# Mutants of a minibinder against ribosomal silencing factor RsfS

The target is the ribosomal silencing factor RsfS from Eubacteriales.

Target sequence: MESGLVFEQVIQALQEKKAQNVKAIDISELTTIAQYFVICSGTSVTHIKTLADFVEEKLLESGVHCLHREGYNSARWILLDYGDVVVHIFHEEDREFYGLERLWQDGKPVPLAETQVAKA

Starting binder sequence: PSLEEDLRGIERRAKRLGLEEEAEEIRRLYERVKRRGYEPEALAELKRRMRRMLRRLLILEQVEENPEEFEAAGINLEDAPPFGYFSKLERQ

The two are predicted to dock like this:
Amino acid sequence: MESGLVFEQVIQALQEKKAQNVKAIDISELTTIAQYFVICSGTSVTHIKTLADFVEEKLLESGVHCLHREGYNSARWILLDYGDVVVHIFHEEDREFYGLERLWQDGKPVPLAETQVAKA
Amino acid sequence: PSLEEDLRGIERRAKRLGLEEEAEEIRRLYERVKRRGYEPEALAELKRRMRRMLRRLLILEQVEENPEEFEAAGINLEDAPPFGYFSKLERQ
Repeated sequence: MESGLVFEQVIQALQEKKAQNVKAIDISELTTIAQYFVICSGTSVTHIKTLADFVEEKLLESGVHCLHREGYNSARWILLDYGDVVVHIFHEEDREFYGLERLWQDGKPVPLAETQVAKA
Repeated sequence: PSLEEDLRGIERRAKRLGLEEEAEEIRRLYERVKRRGYEPEALAELKRRMRRMLRRLLILEQVEENPEEFEAAGINLEDAPPFGYFSKLERQ
């Protein structure tokens, strides 16, 4: 599946489960190691795990497997690596502290639609 | 930018932060991937390791710049995903 389709499905899954402060940046002009940087926040350990689980579930429905997952047990910072799309799900305090968004501040912000994406 | 340029940037930062051996492991993987013609699965693994190293470098650089802020936030480096992936042997 093309990275743009993976990216769109990730965004839709995060929005459906009410991820907070979802941001996406196209970093393909800055680096060769990924195309889309996706970052969001959850409100609790349970919510953060639900976001990660749902992203994985939706992508598996399309036959797309997560290449690597980190941080699931503590759920303060979960990483889902889909190759060209890398997803970061944070507790908000950790998100502010690590400032991963600064790493890619020169990237191209990707506008995101509002949360009515669950229509089938 | 090229893959090698991305790697050279990682190596420079890793050397400054005492992670030279870890960066050398990534360099050896890069050389093997390059020698074998950038096979897709091997290239994906290399890029994953490079992304993980960038996150480690970012965290360590922030700790270096803001040690009191890092302690106040109560973040345990050993529980951060970039450090928790390494095996027990690699953390010695």

All structures and effects on binding described here are computational predictions, not measurements.

1. R51F replaces an arginine in binder helix 3 that forms a salt bridge with target Asp81 and hydrogen bonds to the backbone of target Ile33 and Gly83. The mutation is predicted to diminish binding greatly, and the starting design remains the incumbent. The mutant cannot be placed on the target with confidence, probably because a phenyl ring supplies neither the charge nor the hydrogen-bond donors that this site accepts.

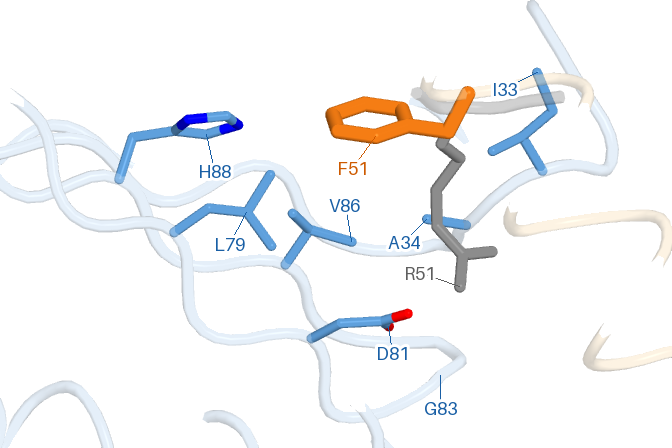
R51F is shown near target Ile33, Asp81 and Gly83, with the old side chain gray, the new one orange and target residues blue. Throughout, dashed lines are the polar contacts of just the one model drawn; the text follows the consensus of the predictions, so the two can differ.

2. D6R/P81G alters binder Asp6, in helix 1, which hydrogen bonds to target Thr31 and Thr32, and the loop residue Pro81, which rests against target Glu70 and Trp77. The pair is predicted to diminish binding sharply, and no reliable binding geometry emerges. Lost hydrogen-bond acceptors or a looser loop could be responsible, but the two effects cannot be separated.

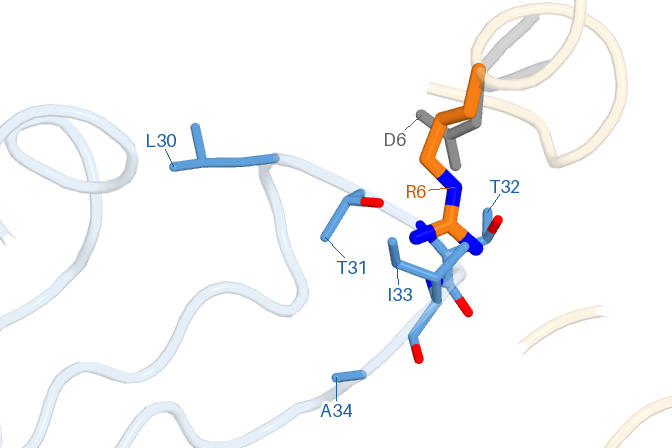
D6R is overlaid on the earlier pose beside target Thr31, Thr32 and Ile33.

3. I59L moves the branch point of a helix 3 side chain that touches target Trp77 and Tyr98. It is predicted to diminish binding. The binder shifts, its Leu59 reaches only Tyr98, and its Arg55 also loses Trp77. Since the two isomers are similarly hydrophobic, shape appears to matter here.

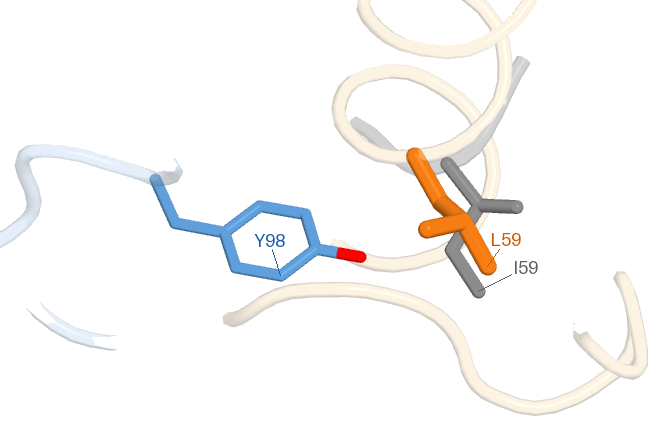
I59L appears beside target Tyr98, with the old binder overlaid on the new pose.

4. L58F enlarges a helix 3 residue that touches target Leu100. This mutation is predicted to boost binding, and the mutant becomes the incumbent. Phe58 spans target Gly99, Leu100 and Leu103. Its broader nonpolar contact seems to outweigh losses elsewhere: binder Arg55 parts from target Glu70 and Trp77, and binder Gln62 no longer lies against target Tyr98.

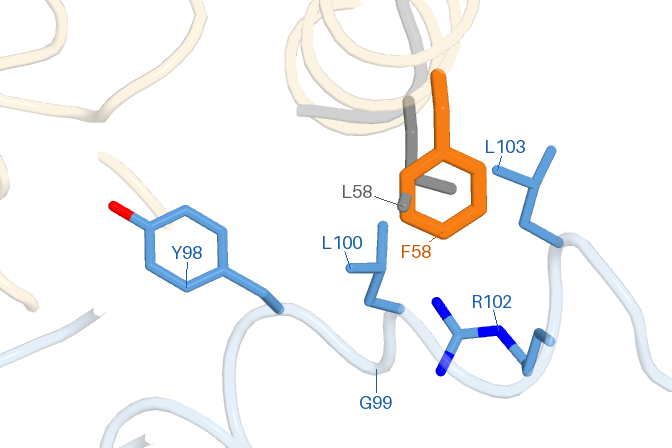
L58F is shown with target Gly99, Leu100 and Leu103.

5. R55L/A80V changes Arg55 in helix 3, now touching only target Leu79, and Ala80 in a binder loop, which grazes target Tyr98. Together they are predicted to boost binding, and both are carried forward. Leu55 meets target Trp77 and Leu100, while Val80 meets target Trp77 and Tyr98. Both plausibly help bury this hydrophobic patch, though neither can be credited alone.

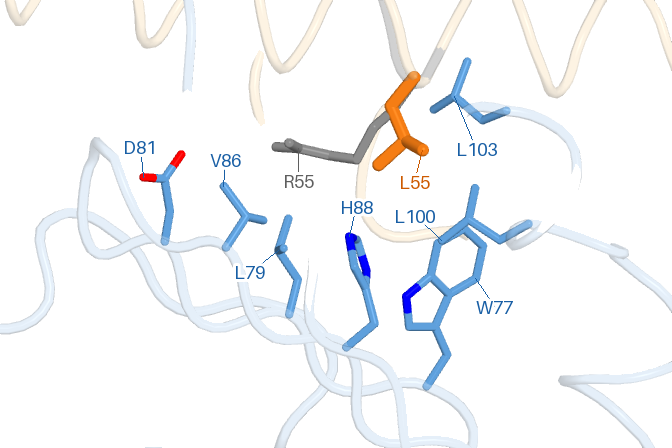
R55L is shown among target Trp77, Leu79 and Leu100.

6. R52F replaces a helix 3 arginine that paired with target Glu70 in the starting design but has no stable partner in the incumbent. The change is predicted to boost binding and is kept, making R52F/R55L/L58F/A80V the incumbent. Phe52 lies against target His68, Leu79 and Asp81. Binder Pro81 also gains Leu79, and the backbones of binder Phe83 and Gly84 hydrogen bond to Glu70, although binder Gln62 and Pro82 lose target Arg102 and Trp77, respectively. The ring may both cover the target's strands and help seat the binder's helix 5.

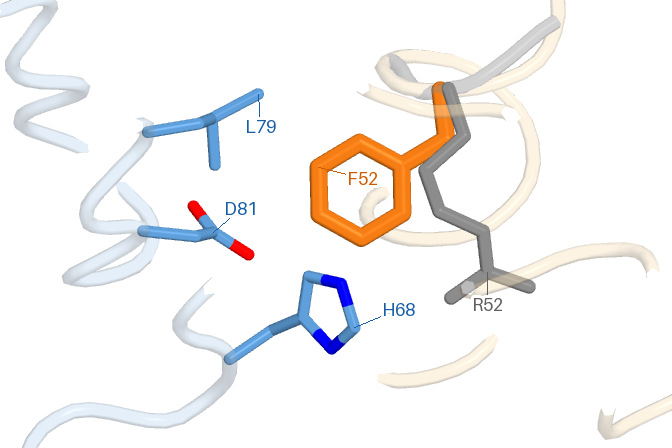
R52F is shown with target His68, Leu79 and Asp81.

7. P1I changes the binder's first residue, which touches target Leu30 and Thr31. Predicted binding is essentially unchanged, so the incumbent stays. Ile1 keeps the same partners, suggesting that either nonpolar side chain serves, and a restored hydrogen bond from binder Gln62 to target Arg102 brings no evident advantage.

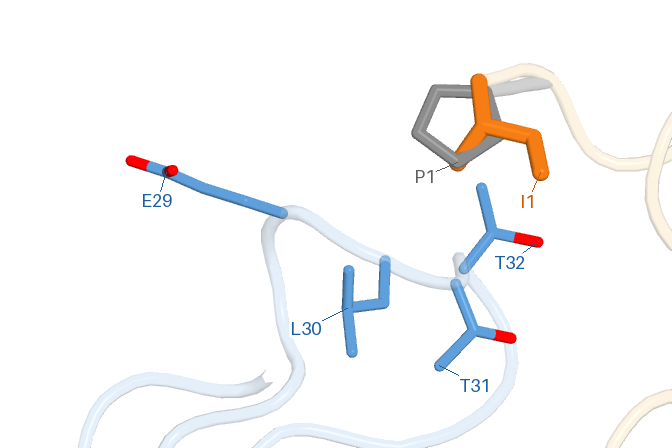
P1I is shown beside target Leu30 and Thr31.

8. D6T removes the helix 1 carboxylate that hydrogen bonds to target Thr31 and Thr32, including the latter's backbone. It is predicted to diminish binding severely. Thr6 finds no lasting partner and the binder moves: its Pro1 and Lys47 lose contacts with the same target loop, while its Leu55 meets target Ile33, Phe37 and Val86. Aspartate probably anchors this loop in a way that a neutral hydroxyl cannot.

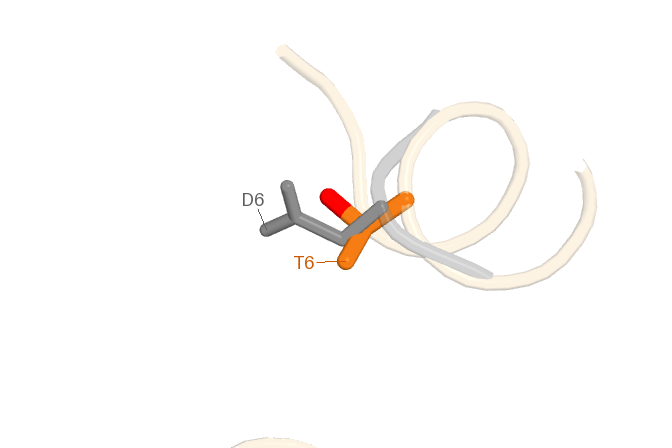
D6T is shown with the old binder overlaid on the new pose and no target residue near enough to draw.

9. L3G strips the side chain from a helix 1 residue that only brushes target Thr32. The mutation is predicted to diminish binding greatly. Gly3 makes no persistent contact, the binder repositions, and its Pro1 and Asp6 lose their hold on target Thr31. So light an original contact hardly explains the result; glycine may instead destabilize the helix that presents Asp6.

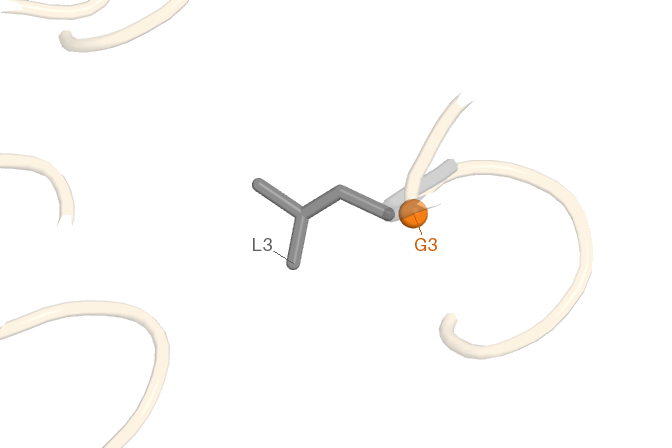
L3G is shown with the old binder superposed on the new pose and no target residue within drawing range.

10. F52P/F83E replaces the helix 3 ring covering target His68, Leu79 and Asp81, along with a helix 5 residue whose backbone bonds to target Glu70. This combination is predicted to diminish binding by a wide margin. Pro52 has no stable partner, and Glu83 touches target Gly71 in place of the Glu70 bond. Proline may distort the helix as well as vacate the patch, and Glu70 may repel the new carboxylate, but their shares are unknown.

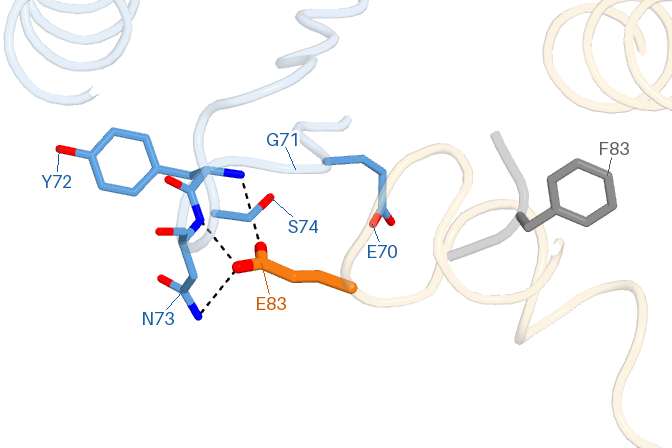
F83E appears near target Glu70 and Gly71, with the old binder overlaid on the new pose.

11. Y85R changes a helix 5 tyrosine that leans against target His68 and bonds through its backbone to target Glu70. Arginine here is predicted to diminish binding. It merely skims Glu70 despite the opposite charge, and binder Phe83 loses its backbone bond to that residue. The aromatic ring likely helps hold helix 5 in position.

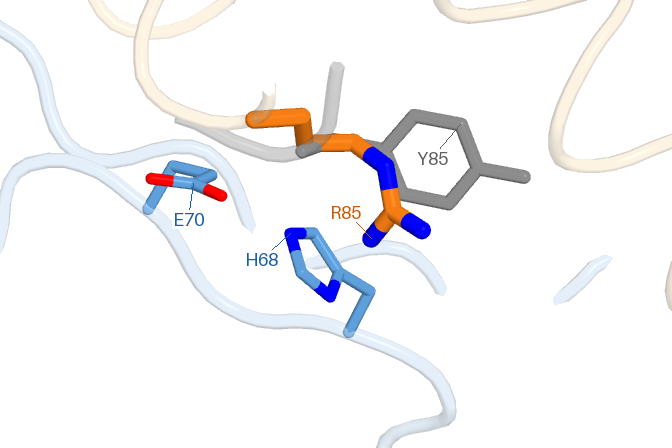
Y85R is shown with target His68 and Glu70.

12. E69D shortens a helix 4 side chain in marginal contact with target Phe97. It is predicted to leave binding about the same and is not retained. Asp69 sits more fully against Phe97, but a carboxylate presumably gains little from this nonpolar neighbor.

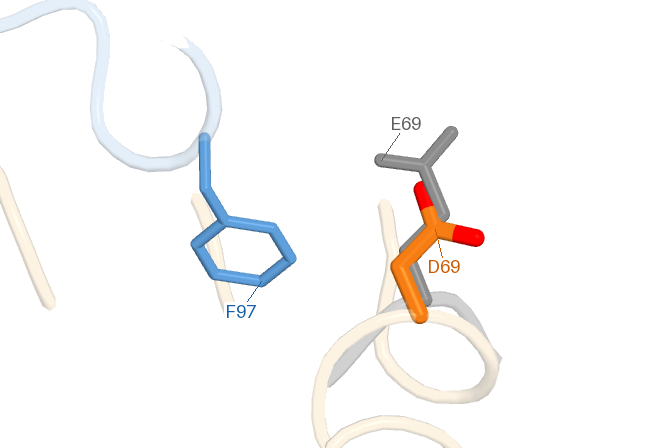
E69D is shown beside target Phe97.

13. F58V/A73Y shrinks the helix 3 residue now spanning target Gly99, Leu100, Arg102 and Leu103, and enlarges a helix 4 alanine touching target Phe97. Predicted binding holds level, and the incumbent stands. Val58 keeps only Leu103, whereas Tyr73 retains Phe97 and hydrogen bonds to target Arg76 and Asp94. A gain at one site may offset a loss at the other, though neither mutation is tested alone.

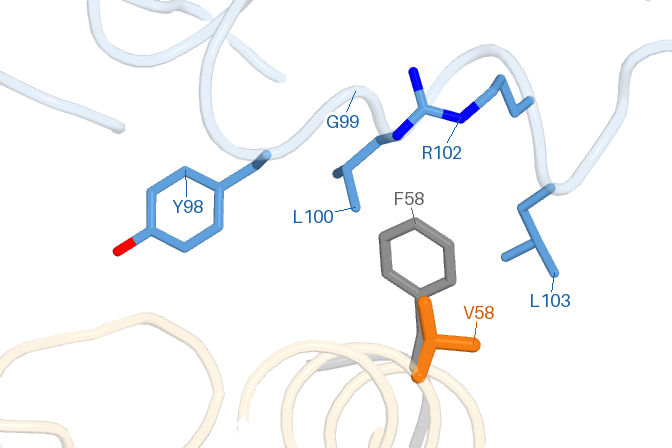
F58V is shown with target Gly99, Leu100, Arg102 and Leu103.

14. L3F puts a ring in place of the helix 1 leucine that grazes target Thr32. No appreciable change in binding is predicted, and leucine stays. Phe3 rests against Thr32, while binder Lys47 trades its bond to that residue's backbone for a salt bridge with target Asp84. Taken with L3G, this suggests that the position needs a side chain to support the helix but tolerates different shapes.

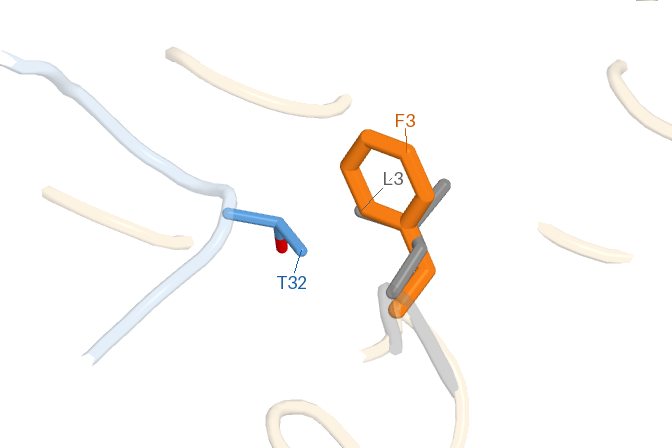
L3F is shown beside target Thr32.

15. L55Y/A73I enlarges binder Leu55, which contacts target Trp77 and Leu100, and binder Ala73, which contacts target Phe97. The pair is predicted to diminish binding. Tyr55 switches to target Leu79, His88 and Leu103, while Ile73 stays with Phe97. Binder Phe70 loses target Tyr98, and binder Phe83 loses its bond to target Glu70. Added bulk at either site may disturb the surrounding fit.

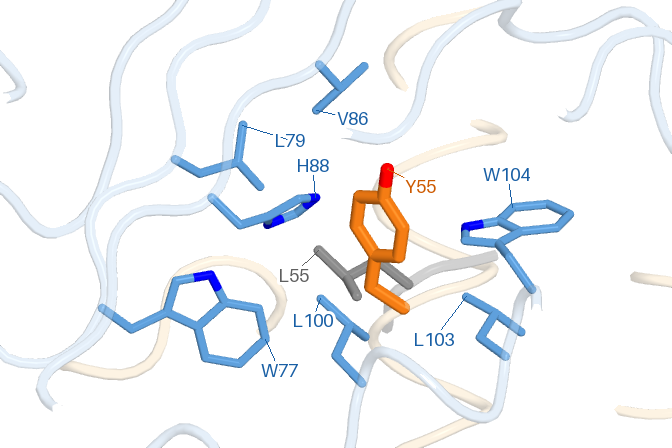
L55Y is shown among target Trp77, Leu79, His88, Leu100 and Leu103.

16. E69D/V80I shortens the helix 4 glutamate at the edge of target Phe97 and extends the loop valine touching target Trp77 and Tyr98. Binding is predicted to be much the same, and neither mutation is kept. Asp69 again meets Phe97, and Ile80 has the same partners as valine, so its extra carbon apparently adds little.

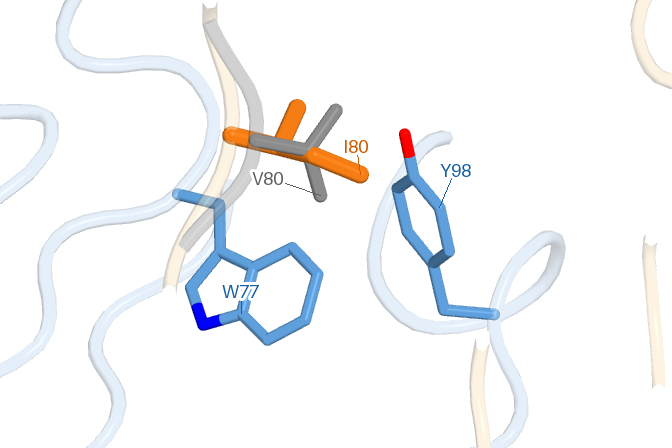
V80I is shown with target Trp77 and Tyr98.

17. S2E adds a charge near the binder's amino terminus, where serine lightly contacts target Thr32. The predicted effect on binding is neutral, leaving the incumbent in place. Glu2 also only brushes Thr32, and although binder Pro1 now reaches that residue, position 2 appears peripheral.

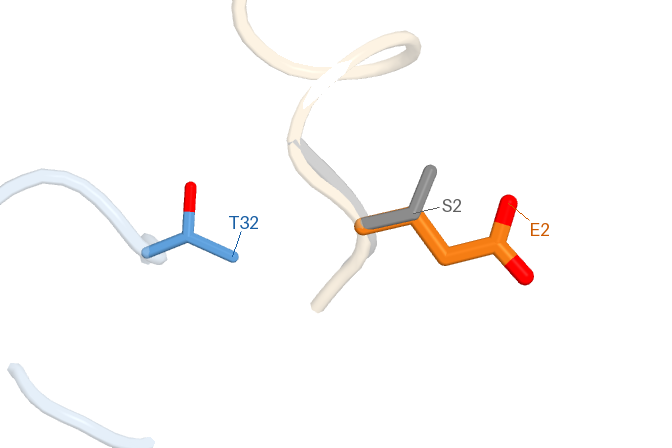
S2E is shown near target Thr32.

18. E22L/P40R alters residues in binder helices 2 and 3, neither in sustained contact with the target. The pair is predicted to leave binding largely unaltered and is not adopted. Leu22 and Arg40 also stay clear of the target, which probably explains the result despite small contact changes elsewhere.

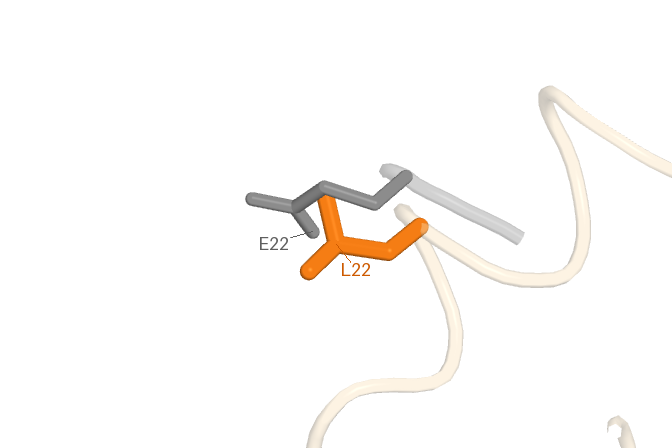
E22L is shown with no target residue close enough to include.

The best design overall is R52F/R55L/L58F/A80V, whose mutations together are predicted to boost binding greatly over the starting design. Its interface is modelled with confidence.

Final binder sequence: PSLEEDLRGIERRAKRLGLEEEAEEIRRLYERVKRRGYEPEALAELKRRMRFMLLRLFILEQVEENPEEFEAAGINLEDVPPFGYFSKLERQ

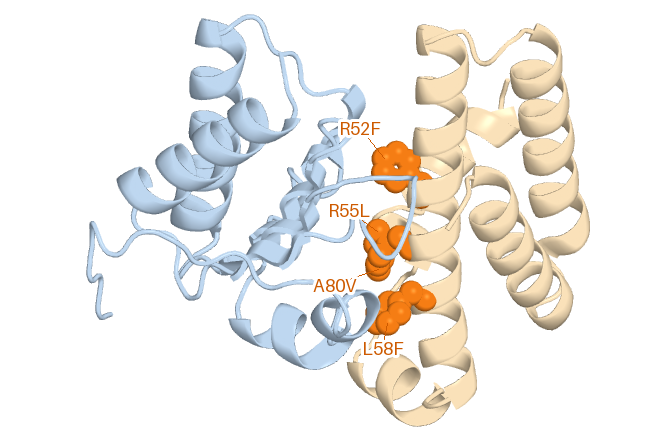
The final complex has the target in pale blue, the binder in pale orange and the side chains that differ from the start as orange spheres.

The predictions favor a binder with a hydrophobic center held by specific polar anchors. On binder helix 3, they favor an aromatic ring at 52 over target His68 and Leu79, and isoleucine at 59 against target Trp77 and Tyr98. At 58, facing target Leu100 and Leu103, phenylalanine is preferred to leucine, although valine is tolerated alongside binder Tyr73. Moderate aliphatic side chains at binder positions 55 and 80 are favored as a pair around target Trp77.

The favored anchors are binder Asp6, hydrogen bonded to target Thr31 and Thr32, and binder Arg51, paired with target Asp81 and the nearby backbone. Binder Tyr85 against target His68 appears to support the backbone bonds from helix 5 to target Glu70, and binder position 3 does well with leucine or phenylalanine.

The predictions argue against replacing either anchor, and against glycine at binder position 3, leucine at 59, arginine at 85 and the combinations F52P/F83E and L55Y/A73I. They are largely indifferent to the substitutions tried at binder positions 1, 2, 22, 40 and 69.